# Nanobody design against a bacterial killer suppression protein

Target, the killer suppression protein: MDIIFKTKKFQKLCNSEVELIKKFGKTCARKIRARLDDLQAAETLEALRTLPGRCHGLKGDRKNQLSLDVEQPLRLIFEPSNLDIKRKNDGGLDWSSVNEIRVIGVEDTHD

Starting nanobody, numbered sequentially along the chain: QVQLQESGGGLVQAGGSLRVSCAASGRTDSINAMAWFRQAPGKEREFLAAMNSYGNTLYGDSVRGRFTISRDYAKNSVDLQLDGLRPEDTAVYYCAALERWARMRDESKYDYWGQGTQVTVSS

A model of the two together, with the target as the first chain:
Amino acid sequence: MDIIFKTKKFQKLCNSEVELIKKFGKTCARKIRARLDDLQAAETLEALRTLPGRCHGLKGDRKNQLSLDVEQPLRLIFEPSNLDIKRKNDGGLDWSSVNEIRVIGVEDTHD
Amino acid sequence: QVQLQESGGGLVQAGGSLRVSCAASGRTDSINAMAWFRQAPGKEREFLAAMNSYGNTLYGDSVRGRFTISRDYAKNSVDLQLDGLRPEDTAVYYCAALERWARMRDESKYDYWGQGTQVTVSS
Repeated sequence: MDIIFKTKKFQKLCNSEVELIKKFGKTCARKIRARLDDLQAAETLEALRTLPGRCHGLKGDRKNQLSLDVEQPLRLIFEPSNLDIKRKNDGGLDWSSVNEIRVIGVEDTHD
Repeated sequence: QVQLQESGGGLVQAGGSLRVSCAASGRTDSINAMAWFRQAPGKEREFLAAMNSYGNTLYGDSVRGRFTISRDYAKNSVDLQLDGLRPEDTAVYYCAALERWARMRDESKYDYWGQGTQVTVSS
């Protein structure tokens, strides 16, 4: 999928393995890299259902955002950036319709 | 700015092997991925292989198992090993670099392109 970043600062961080390790440590940086690689390689968000990281939607006021596991308790947070976001009949996000995402950052979401 | 320079093209007999190299210079710390494409006369440009800055690789279906992309850290280059070459592999081989996190097989997303190197496979 195409990946855009909410902030230029986080984009630059993700473009450098060395800076990513400095910020998050070796283990977390390795997991962030693996998640970004999977997101970039996937044709749509649907492919993430079968990949490591337990990709799932957030709840409440963040229901349009998704989480991928990195080093616990941290999560990689992102959202669909398609102009027209499609929903299934039950109101859930149609993951097969998502081919562009916006990365928000790494955070602890304990929701 | 990023500059890309291909080398290693030439004439080779069918069944032979060739290694093409792409040296990157300038602001290379901004590059997310580097890729190889080719274009034969009268055909559309074709994706061959890519490697991102983390070392993840992707191959085109037509070259899977015959071509291998690798990084040479000593030369600061991304190389494509071409094995089992056929006359239909005759083309100009292009190196490209991608600054954004886009799909690596999508040629329209690549920001920088080399001049190309000719590979000719004789029967």

All structures and binding outcomes here come from prediction, and none from measurement.

Round 1. Judged against the starting design, W101G confers diminished predicted binding. In CDR3, W101 lies against the target's I3, F5, L36 and Q40 and hydrogen-bonds to its N15. Glycine leaves nothing to cover this largely hydrophobic patch, which probably explains why the variant finds no reliable pose. The starting design remains the baseline.

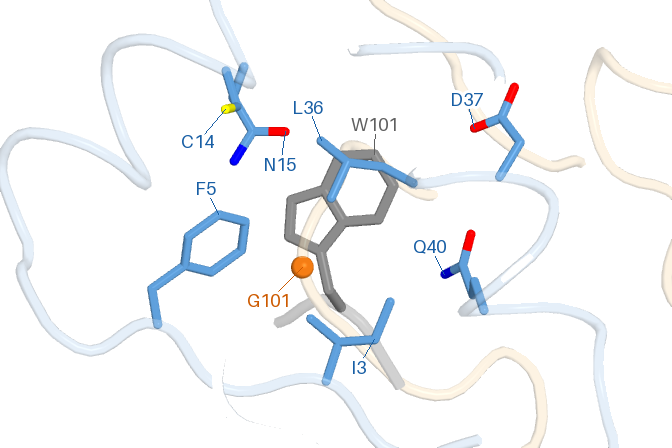
W101G near target I3, F5, N15 and L36, with the old side chain gray, the new one orange and target residues blue. Dashes in these pictures mark polar contacts in a single prediction; the description keeps to bonds found in a majority of the models.

Round 2. Under Y54F, predicted binding is much better. In CDR2, Y54 rests only on the target's D37, whereas F54 spreads along the helix over R30, R33, A34 and D37. The backbones of binder residues 53 and 54 also gain hydrogen bonds to D37. Without its hydroxyl, the ring may settle more easily against alanine and the nonpolar arginine stems. Y54F enters the baseline.

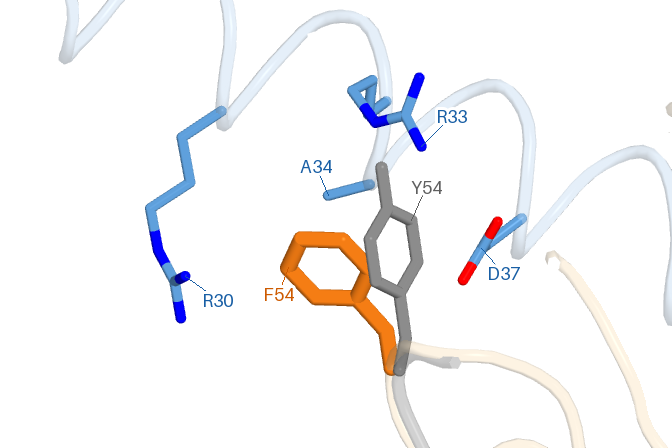
Y54F beside target R30, R33, A34 and D37, with the old binder laid onto the new pose.

Round 3. Computationally, the binder carrying N32M + N52D + F54L compares very unfavorably with the baseline and has no dependable pose. N32 in CDR1 and N52 in CDR2 both hydrogen-bond to the target's D37 and Q40. Methionine cannot match those bonds, aspartate brings negative charge toward D37, and leucine removes the ring from the helix. Any of these could contribute, and none is kept.

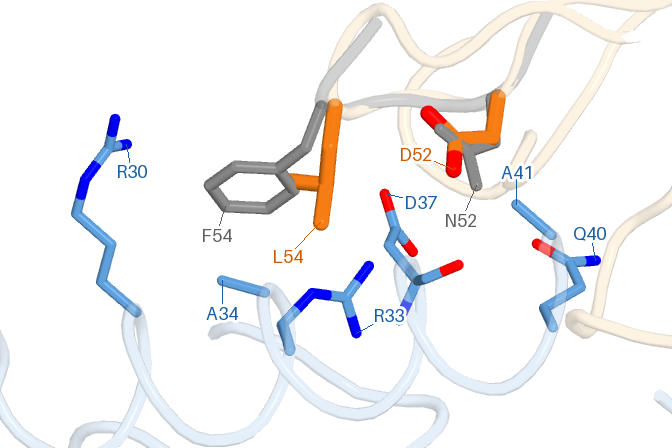
F54L and N52D near target R33, D37 and Q40, with the variant laid onto the earlier pose.

Round 4. The predicted verdict on F54Y + R100I + A102L is greatly reduced binding, with no convincing placement on the target. In the baseline's CDR3, R100 only grazes the target's Q40, and A102 bonds to it through the backbone. Reversing the replacement from round 2 is a plausible cause, but the added hydrophobic side chains may also matter. The baseline stands.

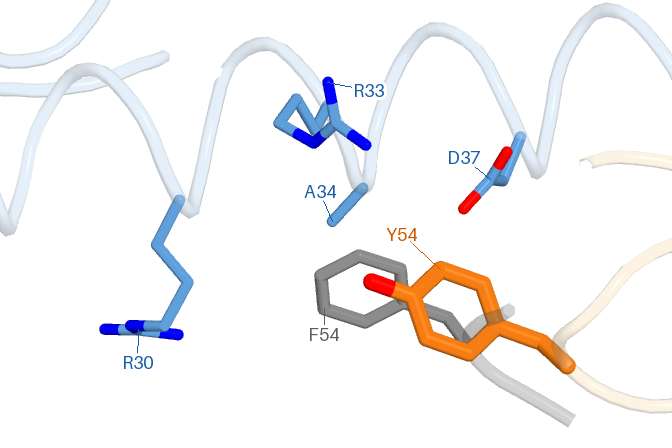
F54Y beside target R30, R33, A34 and D37.

Round 5. N52S greatly improves predicted binding. Serine gives up asparagine's hydrogen bond to the target's Q40 but still bonds to D37, and the binder's S53 and N56 side chains now join it there. The N32 backbone picks up Q40, while W101 loses its contacts with target I3 and N15. The shorter side chain seems to let CDR2 gather around the aspartate. N52S is carried forward.

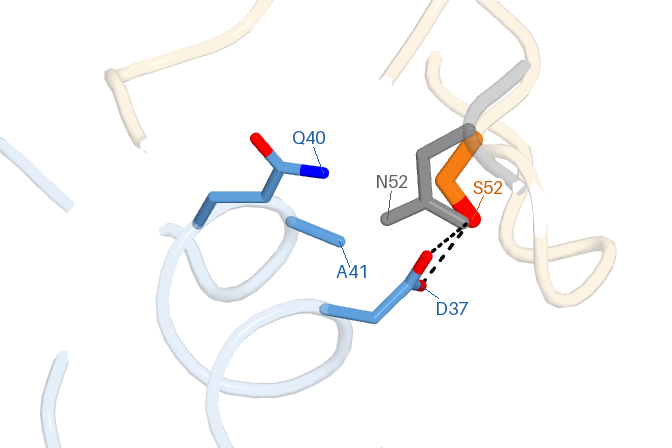
N52S near target D37, Q40 and A41.

Round 6. Judged against the baseline, A102L confers essentially no change in predicted binding. Leucine preserves the backbone bond to the target's Q40 and adds packing on D2. The binder's W101 regains target I3 but leaves C14, its L58 leaves E43, and a backbone bond to Q40 passes from N32 to R100. These exchanges appear to cancel, and A102 stays.

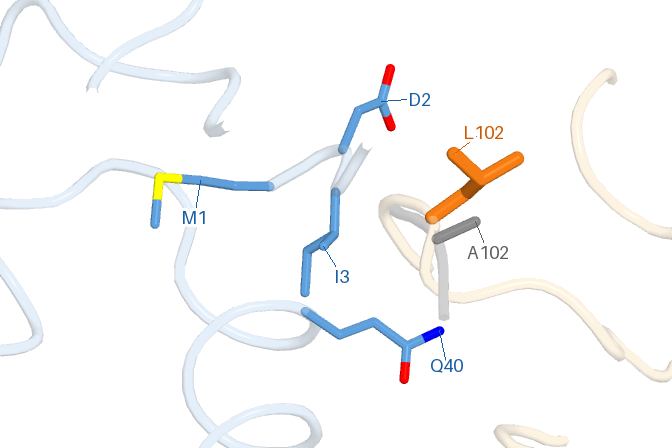
A102L near target M1, D2, I3 and Q40.

Round 7. Under F54Y + L58T + R103S, predicted binding is worse. Y54 keeps the ring's contacts this time, but T58 in CDR2 scarcely reaches the target's E43, which leucine lies against. S103 stays on target M1 and D2 yet cannot supply arginine's salt bridge to E43. A looser hold on E43 may outweigh a new salt bridge from binder K109 to D2, though no replacement is isolated. All are dropped.

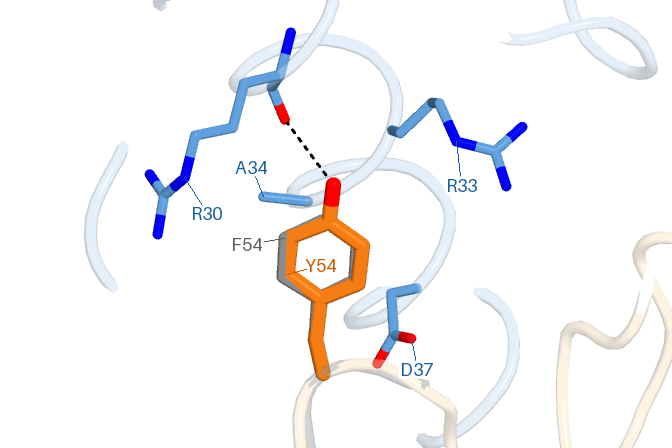
F54Y with target R30, R33, A34 and D37.

Round 8. Computationally, the binder carrying N56R + R103I + M104Y fares far worse than the baseline and has no trustworthy pose. N56 hydrogen-bonds to the target's D37 and D38, R103 pairs with E43, and M104 lies on Q40 and A41. Arginine and tyrosine may be too bulky for their sites, and isoleucine has no charge to offer. The set is discarded.

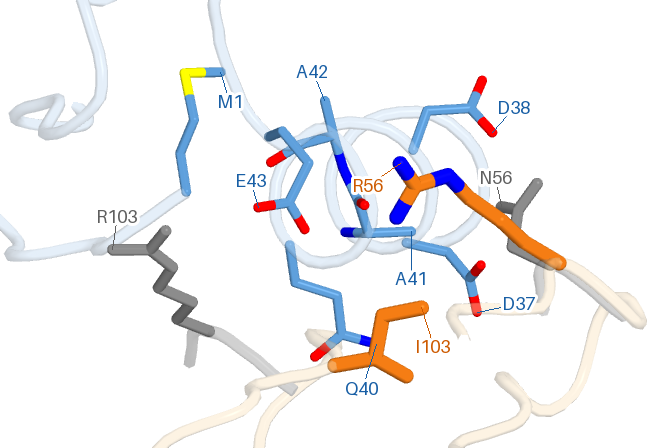
N56R and R103I near target M1, D37, D38 and E43, with the variant laid onto the earlier pose.

Round 9. The predicted verdict on N56I + R100H + W101I is sharply reduced binding, again without a credible pose. R100 has little target contact to lose. Isoleucine, however, can reproduce neither N56's bonds to target D37 and D38 nor W101's broad coverage and bond to the target's C14 backbone. Those losses are the likelier causes, and the baseline is unchanged.

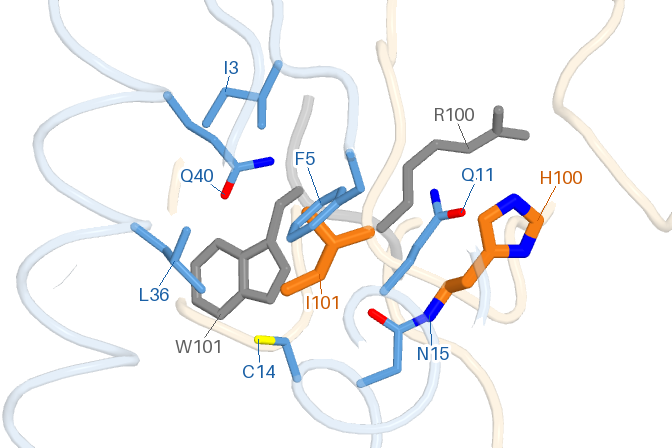
W101I and R100H near target F5, C14, N15, L36 and Q40.

Round 10. S52G greatly weakens predicted binding. Glycine only brushes the target's D37, and the bond from the binder's S53 side chain disappears too, along with contacts from L58 to target E43 and from the R103 backbone to M1. Together with round 5, this suggests that position 52 needs a hydrogen-bonding group as well as small size. Serine is retained.

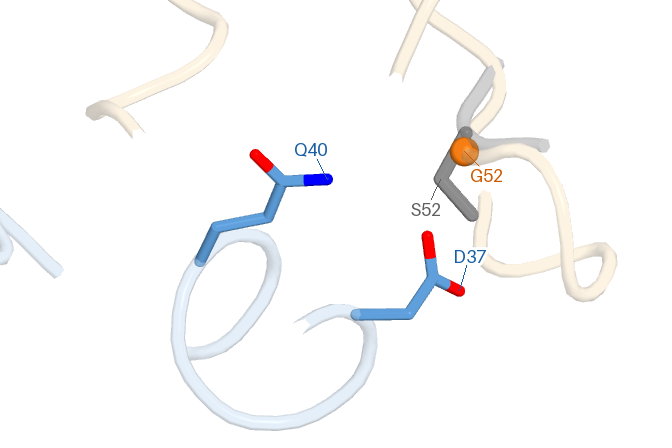
S52G near target D37 and Q40.

Round 11. Judged against the baseline, R103V confers diminished predicted binding. Valine still touches the target's D2, but the salt bridge to E43 and the packing and backbone bond with M1 are gone. A long, positive side chain apparently suits this acidic region better than a short, branched one. R103 stays.

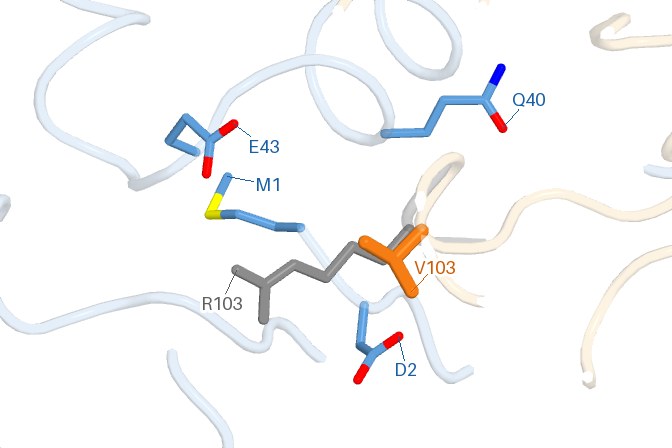
R103V near target M1, D2 and E43.

Round 12. Under W101T, predicted binding is much worse, and no reliable pose emerges. The baseline tryptophan spans the target's F5, C14, R33, L36, D37 and Q40. Threonine can hydrogen-bond but is probably far too small to fill that space, in keeping with the glycine result. W101 is kept.

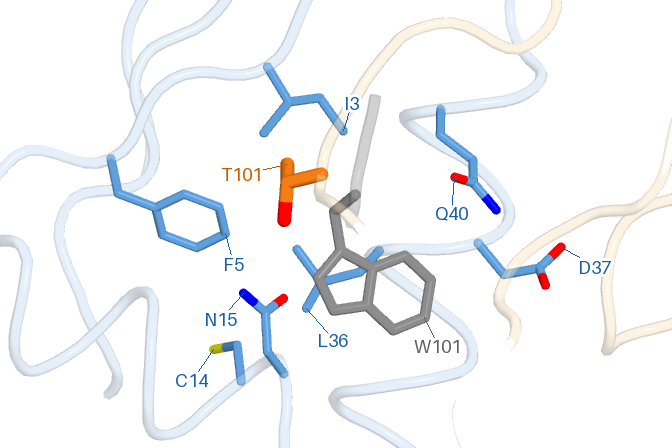
W101T near target F5, C14, L36 and Q40, with the variant laid onto the earlier pose.

Round 13. Computationally, the binder carrying S53F + E99L + A102L compares favorably with the baseline. F53 trades serine's side-chain bond to the target's D37 for packing on R33 and keeps its backbone bond to D37. The backbones of D29 and I31 in CDR1 also gain bonds to R33. L99 in CDR3 makes no lasting contact, where glutamate only skims target N15, and L102 adds packing on D2. Since A102L alone is neutral in round 6, closer engagement of R33 is a plausible explanation, though unproven. All three join the baseline.

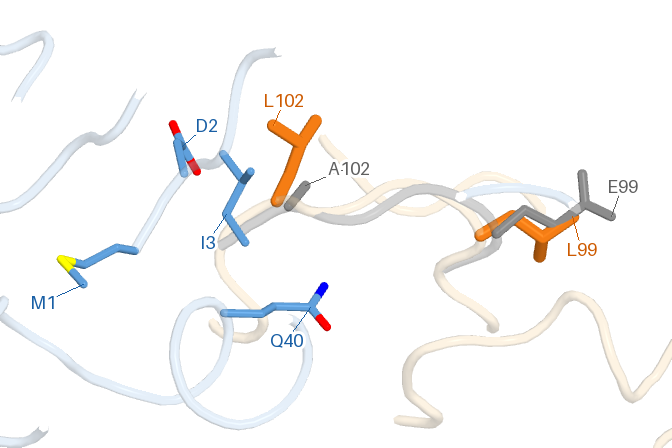
A102L and E99L with target M1, D2, I3 and Q40.

Round 14. The predicted verdict on S30I + F54G + L58M is reduced binding. G54 keeps the backbone bond to the target's D37 but loses all the ring's packing along the helix, and the CDR1 backbone bonds to R33 vanish. Binder positions 30 and 58 make marginal contact at most, before or after, so the missing ring is the main suspect. None is adopted.

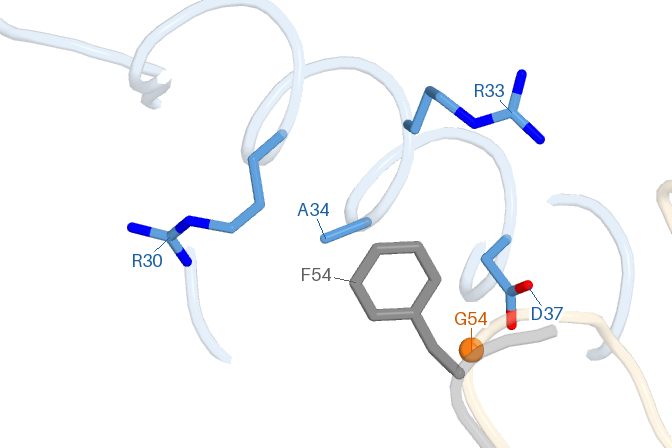
F54G beside target R30, R33, A34 and D37.

Round 15. F53D + L99N + W101F weakens predicted binding. D53 forms a salt bridge with the target's R33, but the CDR1 backbone bonds to R33 are lost, and N99 hardly reaches target N15. F101 still covers target I3, F5 and L36, yet lacks tryptophan's ring NH and loses the bonds to C14 and N15. The new charge pairs, including binder K109 with target D2, apparently do not compensate. The baseline holds.

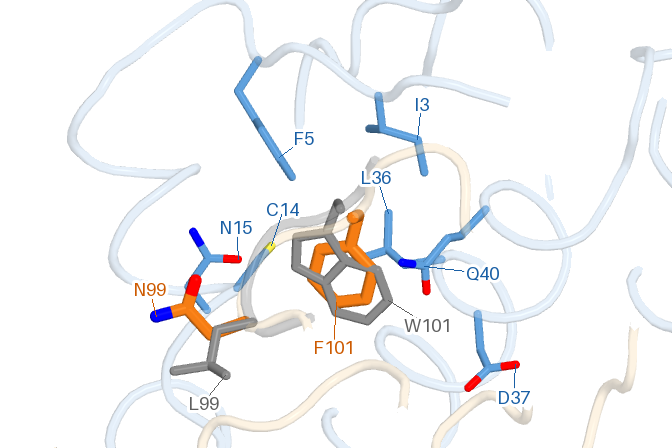
W101F and L99N near target I3, F5, C14, N15 and L36.

Round 16. Judged against the baseline, N32Y confers greatly diminished predicted binding. N32 hydrogen-bonds to the target's R33, whereas Y32 bonds to and rests on Q40. The binder shifts, gaining backbone bonds to target N15 while D29, I31 and F53 all release R33. The larger residue seems to disrupt the arrangement around that arginine, so N32 stays.

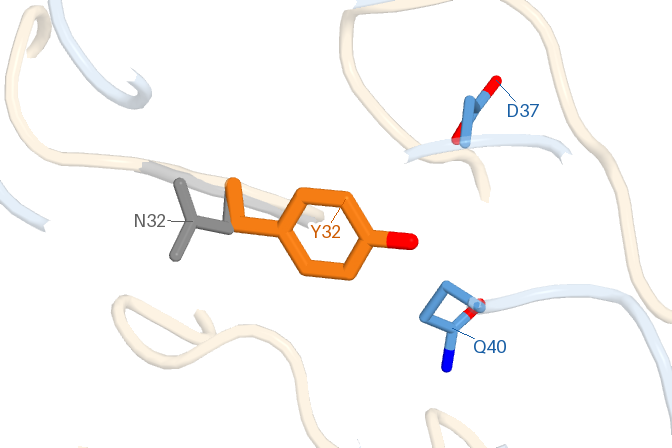
N32Y near target D37 and Q40, with the old binder laid onto the new pose.

Round 17. Under D29T, predicted binding is essentially unaffected. Both residues hydrogen-bond to the target's R33 through the backbone, which probably makes the side chain unimportant here. D29 is retained.

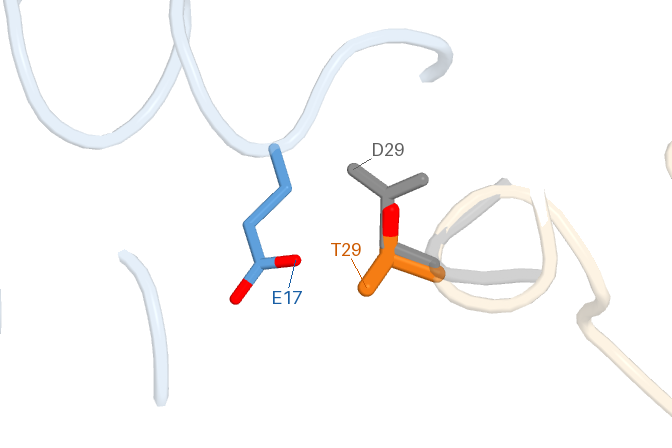
D29T with target E17.

The best design is the baseline from round 13, carrying N52S + S53F + Y54F + E99L + A102L. It has a confidently modelled interface and is predicted to bind far better than the start.

Final sequence: QVQLQESGGGLVQAGGSLRVSCAASGRTDSINAMAWFRQAPGKEREFLAAMSFFGNTLYGDSVRGRFTISRDYAKNSVDLQLDGLRPEDTAVYYCAALLRWLRMRDESKYDYWGQGTQVTVSS

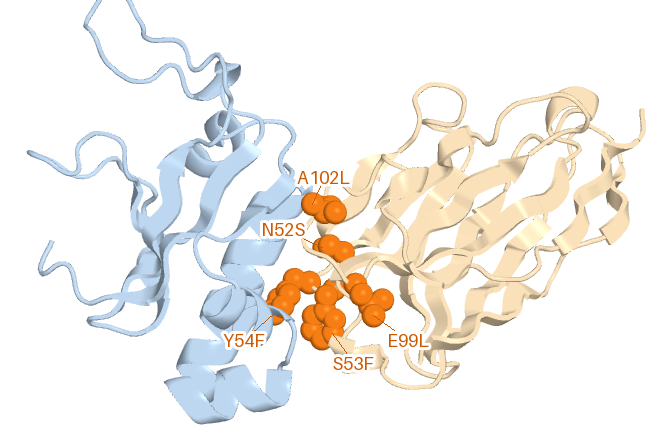
The final complex, with the target pale blue, the binder pale orange and side chains that differ from the start as orange spheres.

The predictions favor a binder that holds the target's helix at R33, D37 and Q40 while filling the neighboring patch of I3, F5 and L36. That patch calls for tryptophan at binder position 101, which combines a broad ring with hydrogen bonding. Target D37 is best served by compact polar residues, the binder's S52 and N56. Phenylalanine at 54 covers the helix, and F53, N32 and the CDR1 backbone surround target R33. The CDR3 backbone bonds to target Q40, with M104 alongside, while the binder's R103 and R105 pair with the acidic D2 and E43.

Binder positions 29 and 102 tolerate the replacements tried there alone. The predictions argue against shrinking W101, removing the hydroxyl at 52, restoring tyrosine or losing the ring at 54, placing a bulky residue at 32, or giving up the long, positive side chain at 103.